# A nanobody against a cupin domain protein

This site posed a problem of mixed chemistry. A lysine, acidic loop residues, aromatic and aliphatic side chains, and exposed strand backbone all lay within one patch. A binder had to meet opposite charges in different places and cover the nonpolar surface without stranding polar groups.

The target was a cupin domain-containing protein from Candidatus Methanoperedens nitroreducens, and the sequence used may be just one domain of it. All structures were computer models, and all effects on binding were predicted by scoring them, with nothing measured.

Target sequence: MIEMKDALQTAPTVYTLLMENDRVRVLDVRVKPGEKVAMHAHPDHVAYVLGGQRLKFTSKDGKSKEYELKAGQVLWIEAGPHSVENISKVEAHVIMVELKPLIRPEIL

Starting nanobody (VHH): EVQLVESGGGVVQPGGSLRLSCVASRIDLSDFSTAWYRQTPGNQRDWLATIRSDGRTAYADSVKGRFTVSRDNAKNTVYLQMNSLRPEDTALYYCRDQTFNYWGQGTLVTVSS

A model of the two together, with the target as the first chain:
Amino acid sequence: MIEMKDALQTAPTVYTLLMENDRVRVLDVRVKPGEKVAMHAHPDHVAYVLGGQRLKFTSKDGKSKEYELKAGQVLWIEAGPHSVENISKVEAHVIMVELKPLIRPEIL
Amino acid sequence: EVQLVESGGGVVQPGGSLRLSCVASRIDLSDFSTAWYRQTPGNQRDWLATIRSDGRTAYADSVKGRFTVSRDNAKNTVYLQMNSLRPEDTALYYCRDQTFNYWGQGTLVTVSS
Repeated sequence: MIEMKDALQTAPTVYTLLMENDRVRVLDVRVKPGEKVAMHAHPDHVAYVLGGQRLKFTSKDGKSKEYELKAGQVLWIEAGPHSVENISKVEAHVIMVELKPLIRPEIL
Repeated sequence: EVQLVESGGGVVQPGGSLRLSCVASRIDLSDFSTAWYRQTPGNQRDWLATIRSDGRTAYADSVKGRFTVSRDNAKNTVYLQMNSLRPEDTALYYCRDQTFNYWGQGTLVTVSS
């Protein structure tokens, strides 16, 4: 299965588990300057930005977009696959809170 | 600079309809979720409806069946169709990008009794 993979499986040096229960999984995310992280997926999540500058995100269809991170940002990010590259000279540091689904309309 | 601009508010009689628009610049609304809120003086903004990037929608109980959120990706615009309007729907209506927390300036809807 070469489908979308979990962040911890794909990039264990980038994602570190901080805590997990039946409702959330909380990750410490550190992407070093120039580091590329292979395509992986997250559920819906909150990102709390502790540091970083410009990251390039590439979606499954190959299209890329760049975003500027600013310390103190709190972002809601919908589930989906991406790869990421830190195209700046500042480490990206994010606390990520992934939501665990209970029941979804599109389960089937 | 990202901007969200609401329009379409106005004065309408009870039972009437209005369609609000939220036009975005420098953010692609098809990539993110967009939500509609409303606010009366002295109160917090109340969530009304959300359209996700994949097109799924959700509604507050107070407006379910009367309001419909939709998106036109070619125009980078999210709409709120409001039917069967009531005096208690009188408020400032805002659109919001839920990822970056951009808000529009609001458009006033008045339902006169």

Numbering runs sequentially along each chain and follows no antibody scheme. Mutations always refer to the binder.

In the starting model, binder D28 and D31 in CDR1 formed salt bridges with target K65, and binder F32 lay against target Y67. In CDR2, R52 paired with target D44 and E78, while S53 hydrogen-bonded to target E78. In CDR3, T99 rested on target W76 and bonded to its backbone, and F100 covered target Y67 and L75. Each trial mutated the running best and was compared with it.

## The acidic loops and the aromatic patch

Trial 1 combined S53R in CDR2 with Q98N in CDR3 and was predicted to strengthen binding. Arginine kept the backbone hydrogen bond to target E78, traded serine's other bond for packing against that residue, and bonded to the backbone of target A79. N98, like the glutamine, only grazed target W76. The longer reach of R53 may have helped, but the mutations were not separated. Both entered the running best.

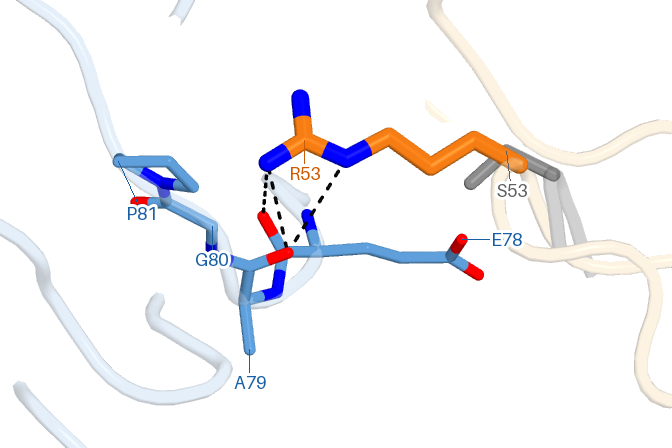
S53R beside target E78, A79, G80 and P81, with the old side chain gray, the new one orange and target residues blue. Only one of the repeated predictions is pictured each time, with dashes for its possible hydrogen bonds; the text goes by what most predictions agree on, which may be fewer bonds.

Trial 2, S33K in CDR1 with F100W in CDR3, scored far below the running best. Binder S33 had hydrogen-bonded to target E78, and F100 had lain on target Y67 and L75. The variant could not be placed reliably, so its contacts were unknown. Lysine might seem a natural partner for glutamate, but either enlarged side chain could have crowded the interface.

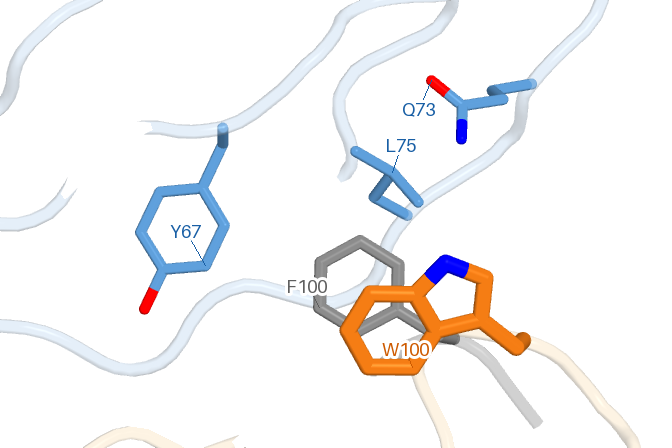
F100W laid onto the earlier design's pose, with target Y67, Q73 and L75.

With F32A, R52N and T99N in trial 3, predicted binding was much weaker. No dependable complex emerged. The mutations removed the ring that met target Y67, the positive charge that paired with target D44 and E78, and the threonine that fitted against target W76. With every CDR changed at once, no single cause could be identified.

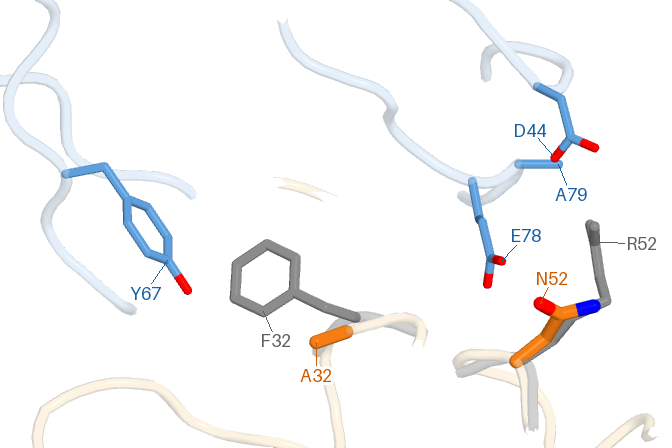
R52N and F32A superposed on the earlier pose, near target D44, Y67, E78 and A79.

Trial 4 paired F32H with R52N and also scored far below the running best, with no trustworthy pose. Histidine retained a ring, though a more polar one, where phenylalanine had met target Y67, and binder T99 was untouched. The shared R52N thus became a suspect, since short, neutral asparagine cannot form salt bridges with target D44 and E78.

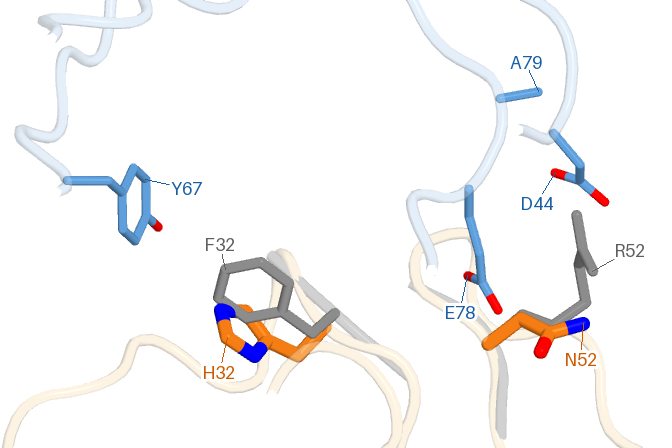
R52N and F32H overlaid on the earlier pose, with target D44, Y67, E78 and A79.

## The lysine edge and the neighboring strand

Trial 5 made S30D in CDR1 and left predicted binding essentially unchanged. Serine had no consistent target contact, and aspartate only brushed target K63 and K65. A complementary charge that was merely nearby apparently added little, and the mutation was not kept.

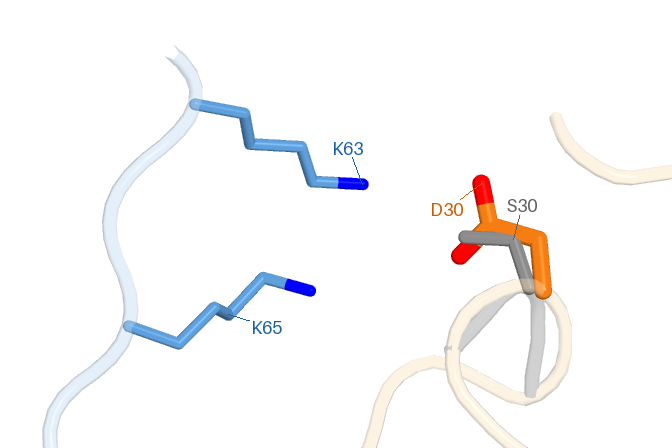
S30D near target K63 and K65.

R53Q, N98M and T99Y, in trial 6, were predicted to weaken binding greatly. Binder R53 had engaged target E78 and A79, while N98 had skimmed target W76 and T99 had bonded to its backbone. The model gave no clear placement for the variant. Larger side chains at adjacent CDR3 positions may have kept the loop off the target strand, although R53Q could also have contributed.

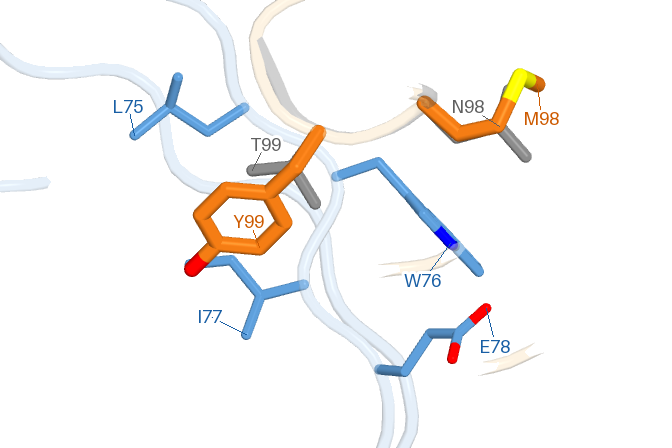
T99Y and N98M placed on the earlier pose, with target L75, W76, I77 and E78.

Trial 7 introduced R52Q and F100R, and the variant scored far below the running best. Its position on the target was uncertain. Glutamine removed the charge facing target D44 and E78, while arginine put a charge where a ring had covered target Y67 and L75. Either mismatch could explain the result.

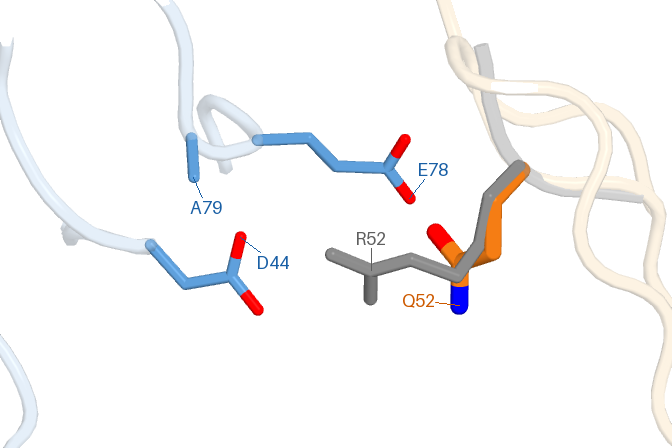
R52Q laid onto the earlier pose, beside target D44, E78 and A79.

Trial 8 brought together S30D, F32M and T99M, and predicted binding was stronger. This time binder D30 formed a salt bridge with target K65. M32 gave up the ring's contact with target Y67 and only brushed target E78. M99 settled against target Y67 and I77, with a main-chain hydrogen bond to target W76. Binder R52 lost its salt bridge to target E78.

Flexible methionine at 99 may have taken over nonpolar surface vacated by F32. Because S30D alone had been neutral, the gain probably involved at least one methionine, but the shares were unresolved. All three mutations were carried forward.

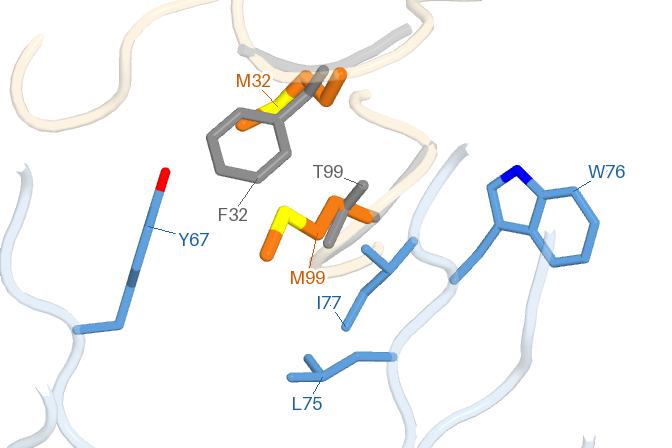
T99M and F32M with target Y67, L75, W76 and I77.

In trial 9, D28N in CDR1 was predicted to weaken binding. Asparagine still lay against target K65 but lost the salt bridge. The two side chains are nearly the same shape, so the result pointed to the negative charge as the useful feature, even with other aspartates close by.

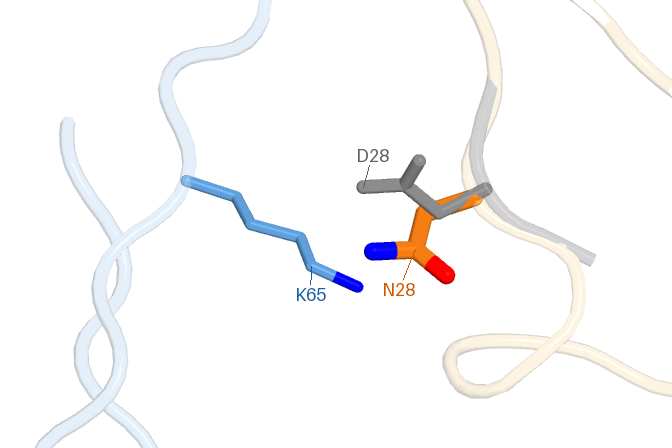
D28N beside target K65.

## Around target E78 and W76

Trial 10, with S33K, N98W and M99F, scored far below the running best. The modelled complex was too uncertain to read. Lysine replaced the serine bonded to target E78, tryptophan replaced a residue at the fringe of target W76, and a rigid ring replaced the methionine fitted against target Y67 and I77. Crowding was plausible at any of these positions.

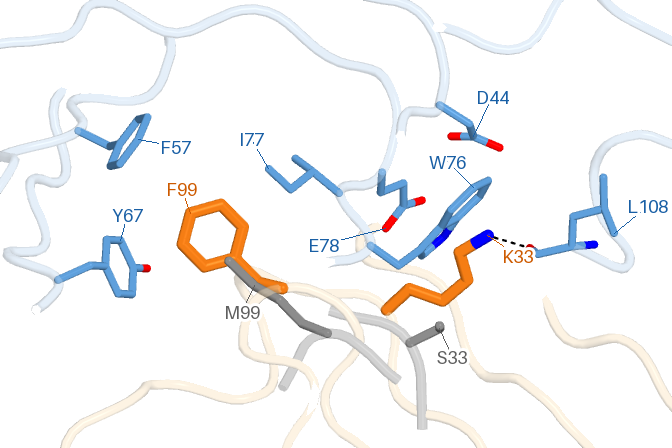
M99F and S33K with target D44, F57, Y67, W76, I77, E78 and L108.

R53Y alone, in trial 11, made predicted binding much weaker. Arginine had lain along target E78 and bonded to it through the binder backbone, whereas the tyrosine variant found no convincing pose. In this background, a broad, stiff ring may have been hard to accommodate beside the target loop.

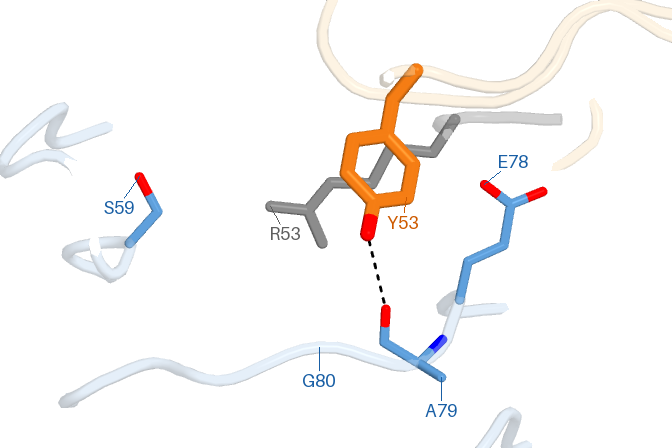
R53Y near target S59, E78, A79 and G80.

Trial 12 combined D31A in CDR1 with R52N and D54N in CDR2 and scored far below the running best. Again the binder could not be positioned with confidence. D31 had supplied a salt bridge to target K65 and a hydrogen bond to target Y67, and R52 a salt bridge to target D44. D54 had no regular contact. Losing charge pairs on both sides of the site was the likeliest explanation.

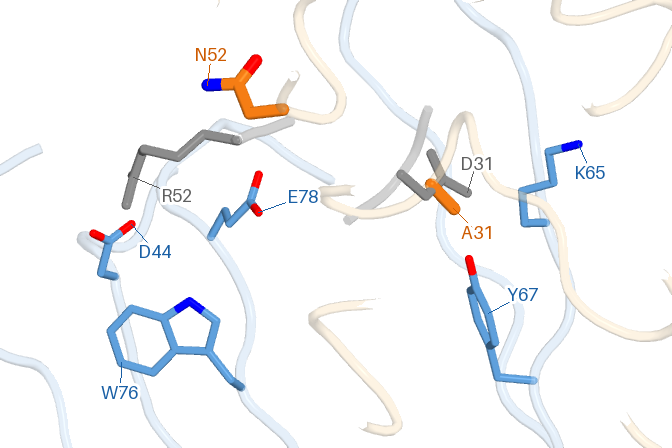
D31A and R52N with target D44, K65, Y67, W76 and E78.

The reversion R53S in trial 13 scored about level with the running best and was not kept. Serine preserved the backbone hydrogen bond to target E78 and replaced arginine's packing with a further hydrogen bond. A positive charge therefore seemed unnecessary here, which also cautioned against crediting trial 1 to arginine alone.

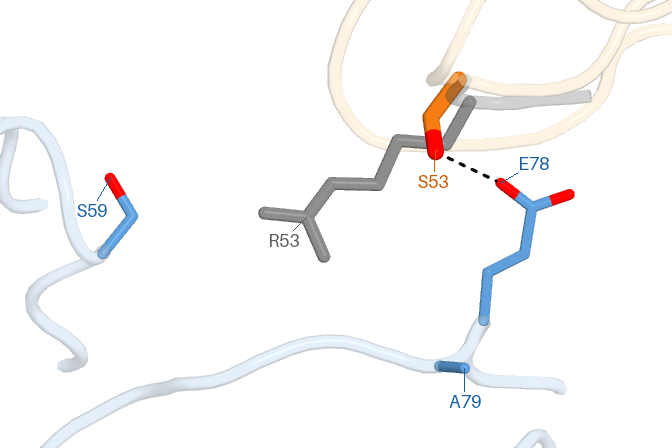
R53S near target S59, E78 and A79.

Trial 14 made M99I in CDR3 and was predicted to weaken binding sharply. Methionine had reached target Y67 and I77 while its backbone paired with target W76, but isoleucine yielded no reliable pose. Hydrophobicity alone was evidently insufficient, and methionine's reach and flexibility may have mattered. Branching could not be the whole explanation, because threonine is also branched and had been accommodated earlier, with a hydroxyl that isoleucine lacks.

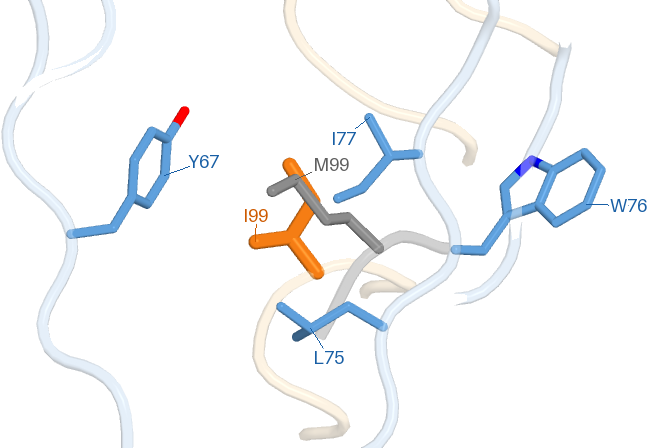
M99I with target Y67, L75, W76 and I77.

With S33G in trial 15, predicted binding was much stronger. Serine's hydrogen bond to target E78 gave way to one from the glycine backbone, and binder R53 regained its bond to the backbone of target A79. Removing the side chain probably let the glutamate approach the CDR1 main chain. That reading also fitted the low scores of both variants containing S33K. G33 joined the running best.

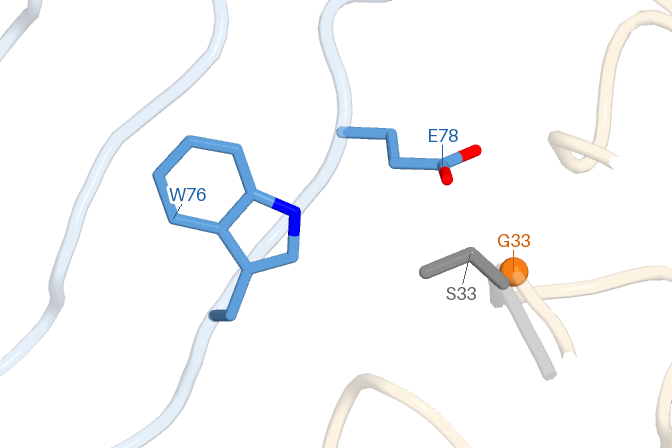
S33G beside target W76 and E78.

## The CDR1 aspartates and the CDR2 tip

Trial 16 paired D31F with F100M and scored below the running best. Binder F31 still lay on target K65 but could not make aspartate's hydrogen bond to target Y67. M100 kept the contacts with target Y67 and L75, and M99 added packing on target L75. Binder R53 lost its bonds to the backbone of target E78 and A79. The extra nonpolar contact apparently did not offset the polar losses, though neither mutation was tested alone.

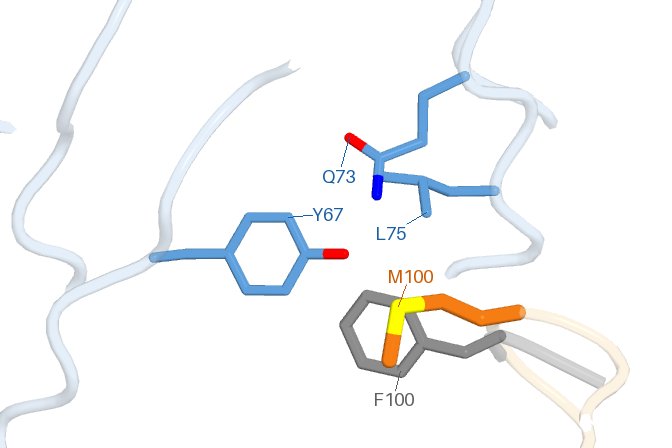
F100M with target Y67, Q73 and L75.

D31Y and D54A, in trial 17, were predicted to weaken binding greatly. Tyrosine gave up aspartate's contact with target K65 and its bond to target Y67, and only skimmed target F57, Y67 and H82. Binder position 54 stayed marginal to target E78.

The interface also rearranged. Binder D30 lost its salt bridge to target K65, G33 lost its bond to target E78, and M99 moved from target Y67 to W76. New contacts, binder M32 on target Y67 and an R52 salt bridge to target E78, did not compensate. The bulky tyrosine may have displaced CDR1, but D54A could not be excluded.

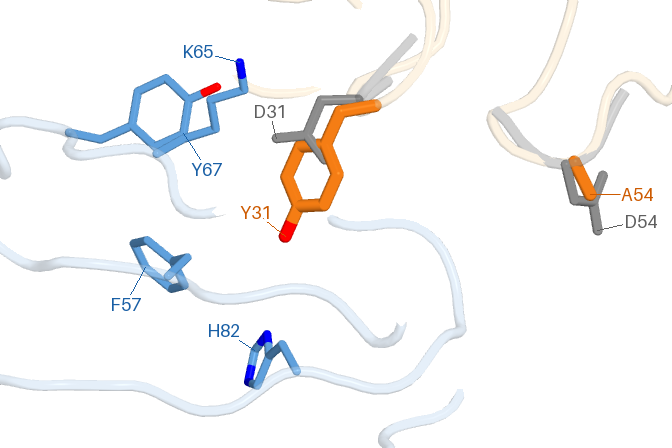
D31Y and D54A with target F57, K65, Y67 and H82.

Trial 18 made D30S and N98T, and predicted binding was weaker. Serine lost the salt bridge to target K65 and found no lasting contact, while threonine only brushed target W76 and E78. The lost charge pair was the more visible cause, suggesting that D30 was useful in this background despite its neutral result in trial 5.

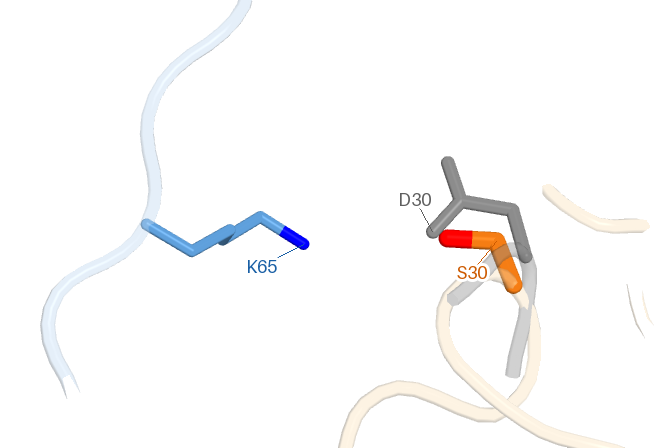
D30S near target K65.

Trial 19 repeated R53Y, now alongside G33, and scored below the running best. This time the complex could be modelled. Tyrosine kept the packing on target E78, the binder-backbone bond to it and the bond to target A79, but lost arginine's bond to the E78 backbone. Binder D31 gained a salt bridge to target K65, and M99 came off target Y67. The penalty was milder than in trial 11, perhaps because G33 helped hold the pose.

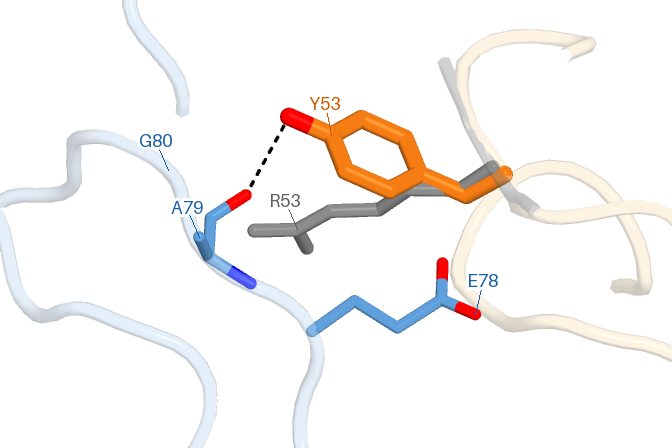
R53Y beside target E78, A79 and G80.

## What the target favored

The best design overall came from trial 15 and carried S30D, F32M, S33G, S53R, Q98N and T99M. It scored far above the starting nanobody, and its predicted interface was moderately confident.

Final sequence: EVQLVESGGGVVQPGGSLRLSCVASRIDLDDMGTAWYRQTPGNQRDWLATIRRDGRTAYADSVKGRFTVSRDNAKNTVYLQMNSLRPEDTALYYCRDNMFNYWGQGTLVTVSS

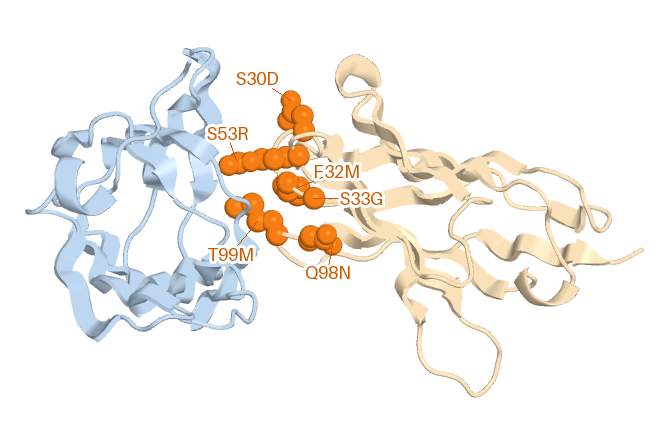
The whole final complex, with the target pale blue, the binder pale orange and side chains that differ from the start as orange spheres.

The predictions favored an acidic CDR1 around target K65, with binder D28 and D30 forming salt bridges and D31 also bonding to target Y67. At target E78 they favored backbone hydrogen bonds from binder positions 33 and 53, with glycine at 33 and either arginine or, in the background tested, serine at 53. Binder R52 supplied the positive charge for target D44. Every variant lacking it scored far lower, although each carried other mutations.

Over target Y67 and L75, the models favored nonpolar cover from binder M99 and F100, with the backbone of M99 paired to target W76. Binder positions 32, 54 and 98 made little direct contact in the best design.

The clearest changes to avoid, each predicted to weaken binding on its own, were D28N, R53Y and M99I. Evidence from combined mutations also argued against lysine at 33, rings at 31 or 99, and tryptophan or arginine at 100.